# Reshaping a nanobody against an Actinopolyspora acetyltransferase

The starting design was a 120-residue nanobody modelled against the side of a GNAT-family acetyltransferase from Actinopolyspora. All structures and outcomes described here were predicted by computer, and none was measured in an experiment.

Target sequence: MSVEIRKAERGEEQRLTWIQRQAWSPETSPAPPRPSGESIFDGHVEAGNVLVADASGLAVGFSKLVPLTTSSPRLAGTGDHVQQLHGLSVLPDHRGRGIARMMLAAVRAESLRRGATRVTLRVLGTNQRAMRLYRAAGYEVEGRLRGEFRIGDRFVDEVLMALELSS

Starting nanobody: EVQLVESGGGLVQAGGSLRLSCAASGFTVSSNVMYWYRQAPGKEREWVAAIPIGGSTEYADSVKGRFTISRDNSKNTVYLQMNSLKPEDTAVYYCNVYVALRGVGVRAYWGQGTQVTVSS

The predicted pose of the binder on its target:
């Protein structure tokens, strides 16, 4: 079985939301699981900013790769070199097969195609598995927001990581 | 025509060492994250080590402190130095890369694997 990374297509919204819900845990997100009827395309995030892991015609994982200037339009001209990686979800039954690593390779390749020199992300300080995954892909920690989220009775850090791209 | 060819596997007693090599062609190892995976009989393939384009090498918890991934860019080759081998390290070891084609069309490439057998 081969896996390919492609851009999402319109009409995939329900499948991608379902994937996110299956992959969700308190270790991966400070927010509650996305409701099952809600689109992963947050009104401003188009299918072209979503990368999908496709296993023989079926989406099994995805990640959002969003230009900084889409999230913050006032930064046009000064933030054009930055892409933001908003999550990375892989179905539990497809983990351990290198799919997340394939998606990170595609994130890098697409960011270079967009002319970016940086890809940024945020990860919970309690999510050591994800931080190891990102470090292996070349991301380095740039900052830590101590106690950024209250999850239950605990304060959880938010870790800021970035990938520098060489042109 | 991406190719990955592993070598250096064999039979070794527990506590011993082996060095695996992965000769690459059709792409440049210095421009890609390179990975080692292994697959024990009856088990799923699992990640072992990664060497990024820049930054620090990374390892699975089960091998950390015993295995070292490295590369020689002049030979377009990646290595896995395996020390203090245990019977549970017995597996076929695979070299792996994810290379982007046609925009975001990333493909996984795997070598044929090299068998490592650790006897007790």
């Amino acid at each position: 079985m081969s896996v390919e990374i492609r851009k999402a297509e319109r009409g995939e919204e329900q499948r991608l939301t379902w994937i996110q819900r299956q992959a969700w845990s308190p270790e991966t997100s400070p927010a509650p699981p996305r409701p099952s009827g809600e689109s992963i395309f947050d009104g401003h995030v188009e299918a072209g900013n979503v990368l999908v892991a496709d296993a023989s015609g079926l989406a099994v994982g995805f990640s959002k790769l969003v230009p900084l200037t889409t999230s913050s339009p006032r930064l046009a001209g000064t933030g054009d070199h930055v892409q933001q990686l908003h999550g990375l979800s892989v179905l539990p039954d497809h983990r351990g097969r290198g799919i997340a690593r394939m998606m990170l390779a595609a994130v890098r390749a697409e960011s270079l195609r967009r002319g970016a020199t940086r890809v940024t992300l945020r990860v919970l300080g309690t999510n050591q598995r994800a931080m190891r995954l990102y470090r292996a892909a070349g991301y380095e920690v740039e900052g830590r927001l101590r106690g950024e989220f209250r999850i239950g009775d605990r304060f959880v850090d938010e870790v800021l990581m970035a990938l520098e791209l060489s042109s | 025509e991406v190719q990955l060819v592993e070598s250096g596997g064999g039979l070794v007693q527990a506590g011993g060492s082996l060095r695996l090599s992965c000769a690459a062609s059709g792409f440049t190892v210095s421009s890609n994250v390179m990975y080692w995976y292994r697959q024990a009989p009856g088990k799923e393939r699992e990640w072992v080590a990664a060497i990024p384009i820049g930054g620090s090498t990374e390892y699975a918890d089960s091998v950390k402190g015993r295995f070292t991934i490295s590369r020689d860019n002049s030979k377009n080759t990646v290595y896995l130095q395996m020390n203090s081998l245990k019977p549970e390290d017995t597996a076929v070891y695979y070299c792996n890369v994810y290379v982007a084609l046609r925009g975001v069309g990333v493909r996984a490439y795997w070598g044929q694997g090299t068998q490592v057998t650790v006897s007790s």

Residues are numbered sequentially along each chain, not by an antibody numbering scheme.

The nanobody lay across two helical stretches of the target. On the first, its CDR3 placed Tyr98 against the target's Arg101 and Met102, with a hydrogen bond to the backbone of Gly98 in the preceding target loop. Also from CDR3, Val106 covered the target's Ala105 and Ala106, and Ala108 met the target's Met102. The nanobody's Tyr35 and Trp47 leaned on the target's Arg101, and its Ile53 on the target's Arg108.

On the second stretch, the nanobody's Val33 and Ala50 rested on the target's Ala137 and Ala136. Its Glu58 and Asp61 formed salt bridges with the target's Arg135 and Arg132, respectively. Each design below was made from the running best and compared with it.

## 1. Y35M

Y35M, in CDR1, was predicted to be very harmful and was discarded. The nanobody's Tyr35 had rested against the target's Arg101, but with methionine the complex could not be placed reliably. An aromatic ring offers an arginine a broad, flat face, which a flexible methionine probably could not reproduce.

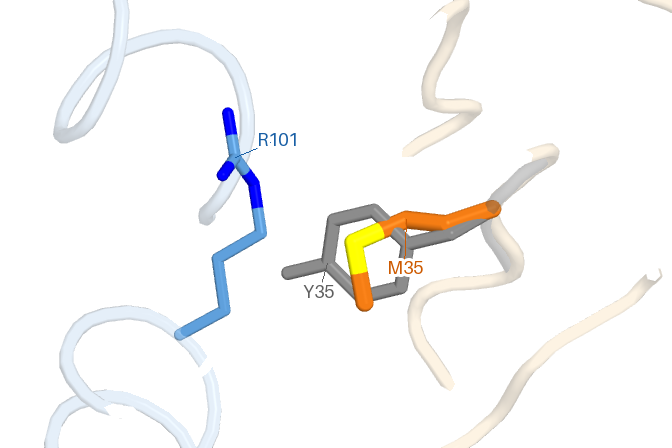
Y35M is overlaid on the earlier pose beside the target's Arg101, with the old side chain gray, the new one orange and target residues blue. Each close-up shows one of several predicted models, with close polar atoms joined by dashes; a bond that most other predictions lack is treated as absent in the text.

## 2. Y59D

With Y59D, in CDR2, predicted affinity increased, and this design became the running best. The nanobody's Tyr59 had only grazed the target's Arg132, and aspartate made no lasting contact at all. Extra negative charge may suit this arginine-rich surface from a distance, but no direct interaction explained the gain.

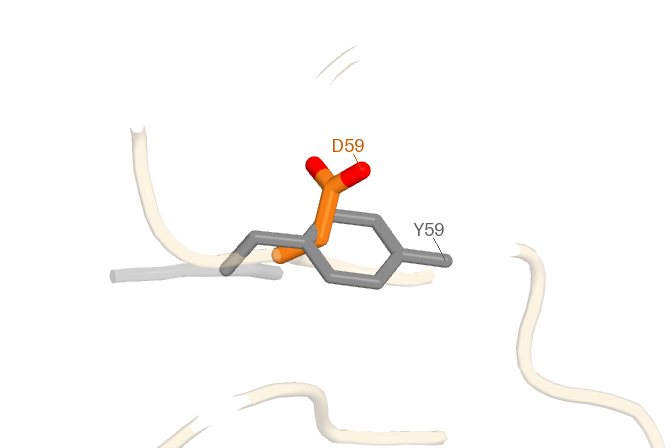
Y59D is shown with no target residue near enough to draw.

## 3. Y98D

The CDR3 change Y98D was far inferior by the score and was dropped. The nanobody's Tyr98 had spanned the target's Gly98, Arg101 and Met102, whereas the aspartate design had no dependable pose. An acid might seem a natural partner for arginine, but this short, charged side chain probably left uncovered the surface that the ring had shielded.

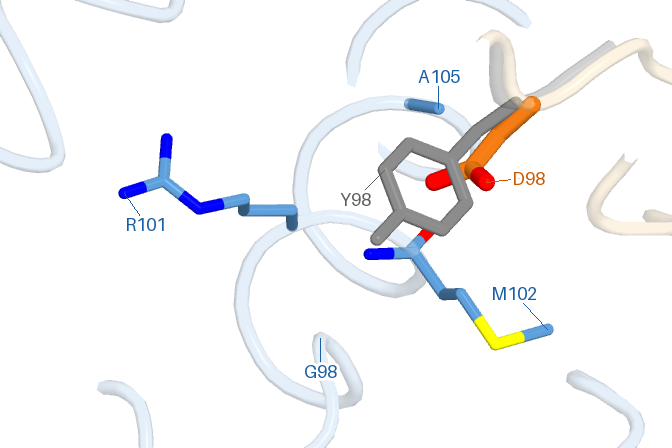
Y98D is superimposed on the earlier pose, with the target's Gly98, Arg101, Met102 and Ala105.

## 4. Y98E

Y98E was predicted to diminish binding sharply, so tyrosine stayed. Glutamate reaches one carbon farther than aspartate, yet it too gave no trustworthy arrangement in place of the ring's contacts with the target's Gly98, Arg101 and Met102. Together, the two acids suggested that this spot needed a broad packing surface more than an opposing charge.

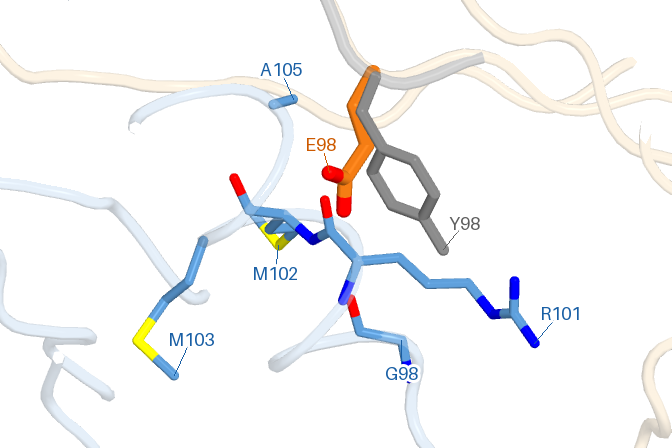
Y98E is overlaid on the earlier pose among the target's Gly98, Arg101, Met102, Met103 and Ala105.

## 5. I53T

Predicted affinity decreased with I53T, in CDR2, and it was not kept. The nanobody's Ile53 had lain against the target's Arg108, which the smaller threonine hardly reached. Elsewhere, the nanobody's Val104 lost the contacts it had in the running best with the target's Arg6, Leu51 and Glu110. The shorter side chain may have supported the arginine less well and let the nanobody shift.

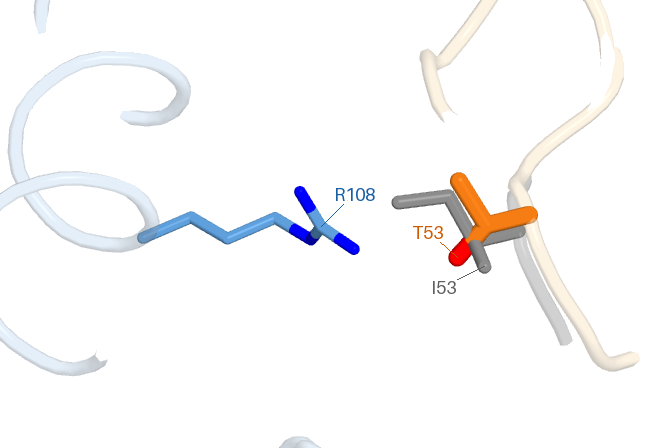
I53T appears next to the target's Arg108.

## 6. G55P

G55P, also in CDR2, was predicted to be harmful and was set aside. Glycine and proline both just brushed the target's Glu140. The nanobody's Ser31 gained a backbone hydrogen bond to the target's Arg108, while its Val104 came away from the target's Leu51. Proline restricts the backbone far more than glycine does, so it may have bent the loop into a less suitable shape.

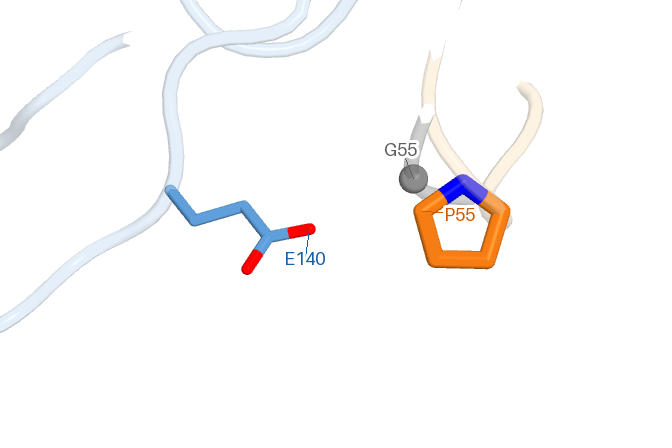
G55P is shown near the target's Glu140.

## 7. G105L

The CDR3 change G105L was predicted to boost binding and was carried forward. The nanobody's Gly105 had made only slight contact with the target's Ile5. Leucine settled against Glu4 on the same target strand, and the nanobody's Arg107 gained a salt bridge to that glutamate. Adding a side chain probably helped CDR3 engage the strand, either directly or by steadying the loop.

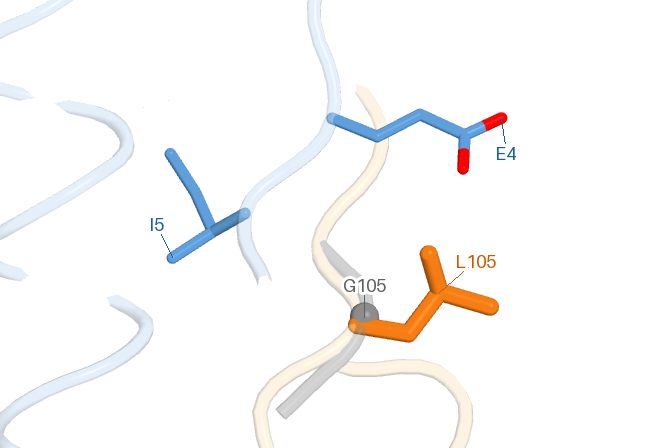
G105L is drawn with the target's Glu4 and Ile5.

## 8. G55D/Y98Q

The pair G55D/Y98Q, in CDR2 and CDR3, was far inferior by the score, and neither change was kept. The nanobody's Asp55 lost glycine's faint contact with the target's Glu140. Its Gln98 still met the target's Arg101 and Met102 but no longer covered the target's Gly98. Losing the ring again was a plausible cause, although an acid near the target's Glu140 could also have hurt, and this design could not separate the two.

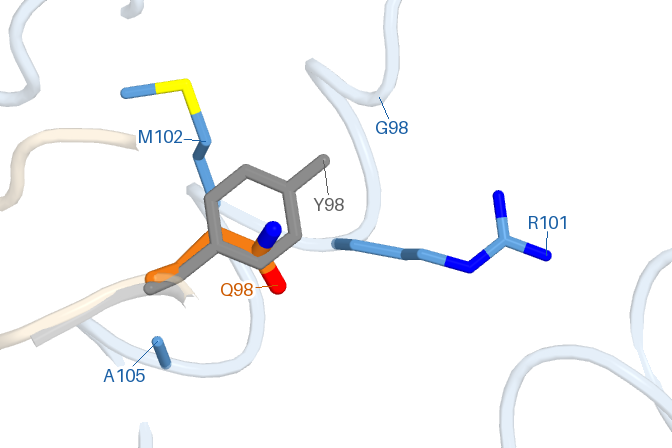
Y98Q is shown with the target's Gly98, Arg101, Met102 and Ala105.

## 9. I53Q

I53Q was predicted to be harmless but no real help, so the running best stood. Glutamine lay against the target's Arg108 as isoleucine had, although the salt bridge from the nanobody's Arg107 to the target's Glu4 disappeared. Set beside the threonine result, this suggested that reach mattered more here than a purely hydrophobic side chain.

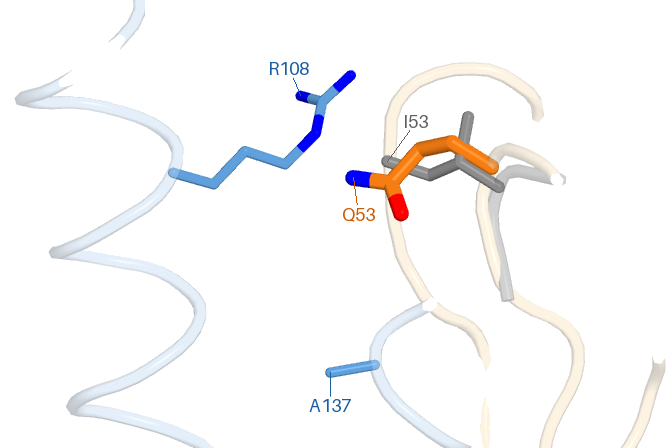
I53Q appears with the target's Arg108 and Ala137.

## 10. A108E

A108E, in CDR3, left predicted affinity about the same and was not adopted. In the running best, the nanobody's Ala108 only skimmed the target's Met102, and glutamate instead skimmed the target's Arg97 without forming a salt bridge. The nanobody's Val104 also gained contact with the target's Ile5. Position 108 seemed peripheral enough to accept a charge.

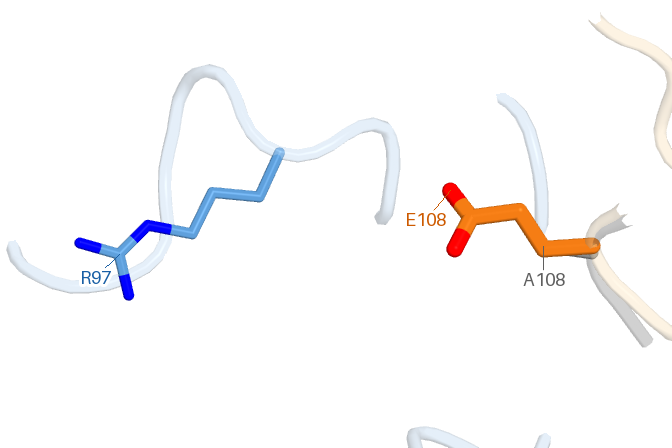
A108E is shown beside the target's Arg97.

## 11. I53Q/A108E

Combined, I53Q/A108E was superior by the score and became the running best. The nanobody's Gln53 kept the contact with the target's Arg108, its Glu108 lightly touched the target's Arg97, and its Leu105 stopped resting on the target's Glu4. These contacts did not account for the gain. Each change had made little difference alone on the same background, so the credit belonged to the pair.

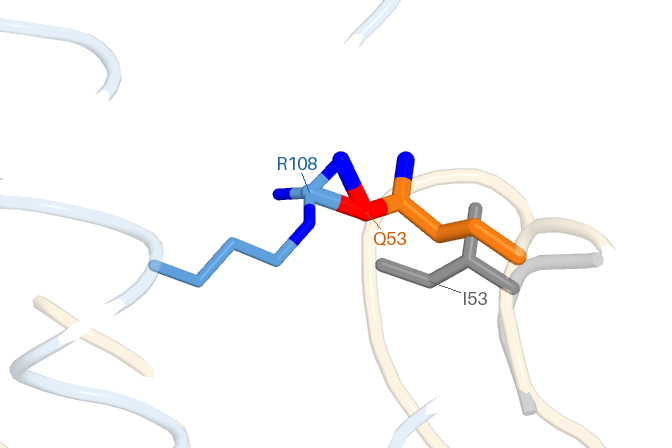
I53Q is drawn against the target's Arg108.

## 12. P52A

With P52A, in CDR2, predicted affinity was essentially unchanged, and proline was retained. The nanobody's Pro52 had sat against the target's Gly138, while alanine made only light contact with the target's Ala136, Ala137 and Gly138. The proline ring therefore appeared dispensable, at least when another small residue replaced it.

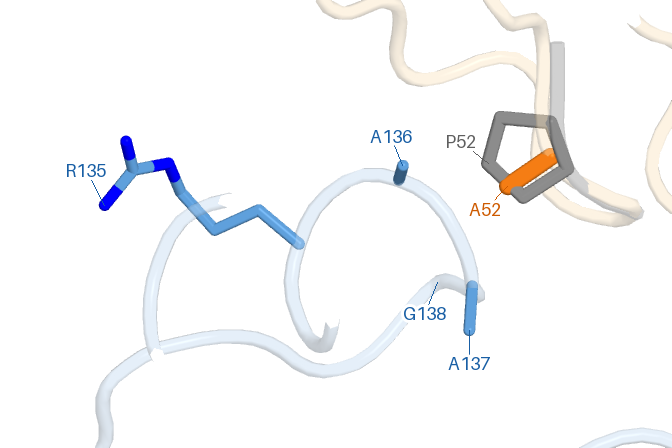
P52A is shown with the target's Arg135, Ala136, Ala137 and Gly138.

## 13. V106I

V106I, in CDR3, was about level by the score and was not taken up. The nanobody's Val106 covered the target's Met102, Ala105 and Ala106. Isoleucine kept that footprint and also reached the target's Ile5. This nonpolar patch seemed to have room for an extra carbon, but the added contact brought no clear benefit.

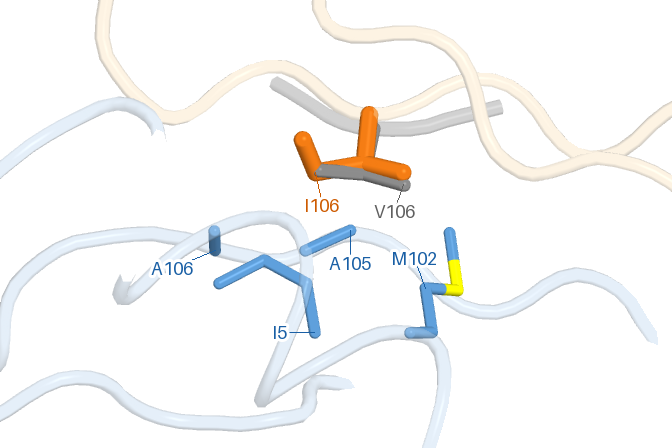
V106I is drawn among the target's Ile5, Met102, Ala105 and Ala106.

## 14. P52K/E108L

P52K/E108L, in CDR2 and CDR3, was predicted to diminish binding greatly and was rejected. The nanobody's Pro52 had rested on the target's Gly138 and its Glu108 had grazed the target's Arg97, but the new design yielded no reliable pose. A long, positive lysine may have fitted poorly in a close-set spot near target arginines, and leucine removed a potentially useful negative charge. Neither was tried alone, so the cause remained open.

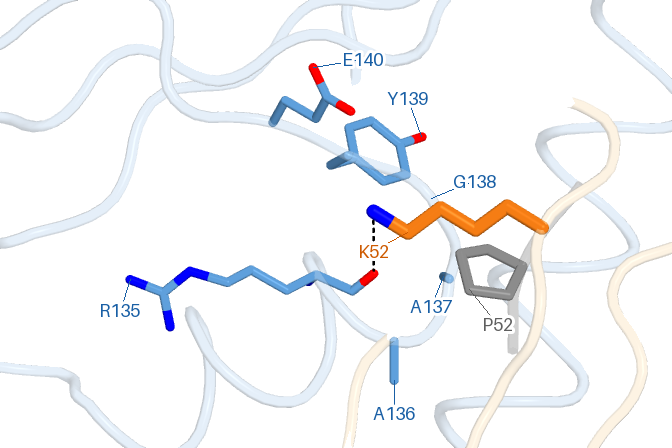
P52K is shown with the target's Arg135, Ala136, Ala137, Gly138, Tyr139 and Glu140.

## 15. V106D

Predicted affinity decreased steeply with V106D, and valine stayed. Where the nanobody's Val106 had covered the target's Met102, Ala105 and Ala106, aspartate left the placement of the complex uncertain. Burying a charge against nonpolar residues strips away its water without supplying a partner, which would explain why isoleucine was tolerated and aspartate was not.

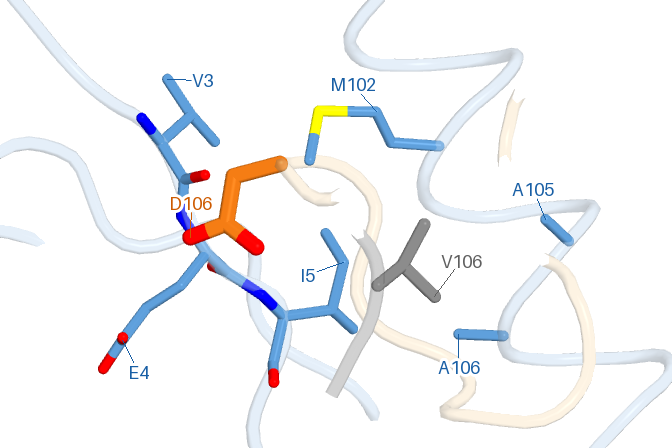
V106D is laid over the earlier pose, with the target's Val3, Glu4, Ile5, Met102, Ala105 and Ala106.

## 16. G54S

G54S, in CDR2, was predicted to be helpful and became the running best. The nanobody's Gly54 had faintly touched the target's Gly138, and serine held no consistent contact. However, the nanobody's nearby Ser56 gained a hydrogen bond to the target's Glu140. The benefit was probably indirect, with the change favoring a loop shape that presented this neighbor to the target.

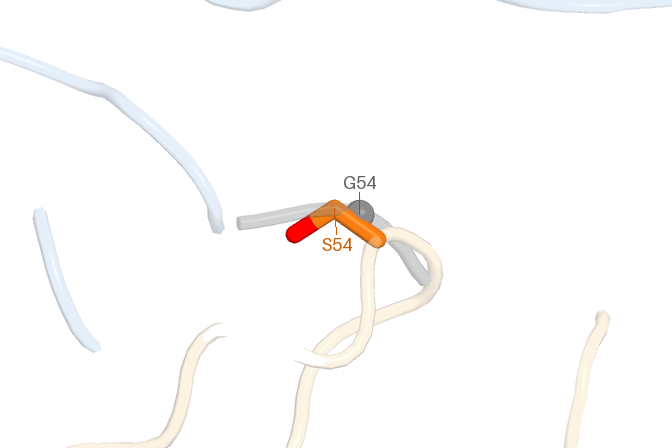
G54S is shown without target residues, as none lies close enough.

## The resulting design

The best design overall carried I53Q/G54S/Y59D/G105L/A108E. It was far superior to the start by the score, and its interface was predicted with confidence.

Final nanobody: EVQLVESGGGLVQAGGSLRLSCAASGFTVSSNVMYWYRQAPGKEREWVAAIPQSGSTEDADSVKGRFTISRDNSKNTVYLQMNSLKPEDTAVYYCNVYVALRGVLVREYWGQGTQVTVSS

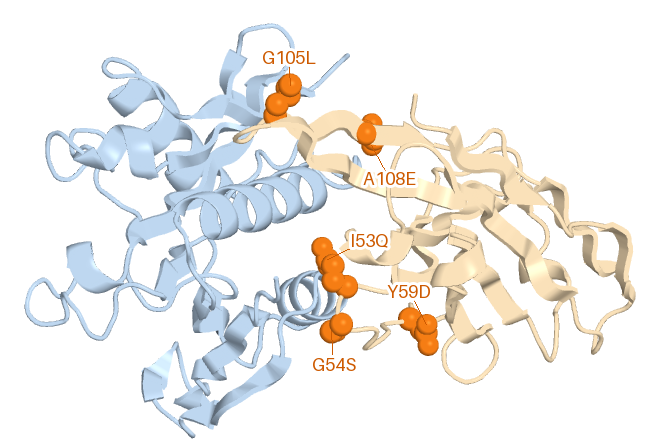
The whole final complex is shown with the target pale blue, the nanobody pale orange and the side chains that differ from the start as orange spheres.

## What this target wants from a binder

The predictions favored keeping aromatic side chains around the target's Arg101. The nanobody's Tyr35 and Tyr98 looked especially important, since every design replacing either fared far worse. In the final model, its Trp47 also leaned on that arginine and its Tyr37 hydrogen-bonded to it, though neither was varied.

The target's Met102, Ala105 and Ala106 favored a branched hydrophobic residue, valine or isoleucine, at nanobody position 106. The target's Arg108 favored a side chain with enough reach at position 53, such as isoleucine or glutamine. Compact nanobody residues, Val33, Ala50 and Pro52, covered the target's Ala136 to Gly138, and alanine also served at position 52.

Around this core, the final model had salt bridges from the nanobody's Glu58, Asp61 and Arg107 to the target's Arg135, Arg132 and Glu4, respectively. The nanobody's Ser56 bonded to the target's Glu140, and its Val104 lay against the target's Ile5, Arg6, Leu51 and Glu110. The predicted gains came mostly from the margins: the nanobody's Ser54, Asp59 and Leu105, and its Glu108 together with Gln53.

The predictions argued against acids at nanobody positions 98 and 106, methionine at 35, threonine at 53 and proline at 55. Although this face of the target is rich in arginine, they favored added negative charge only at the rim, with aromatic and hydrophobic packing preserved at the center.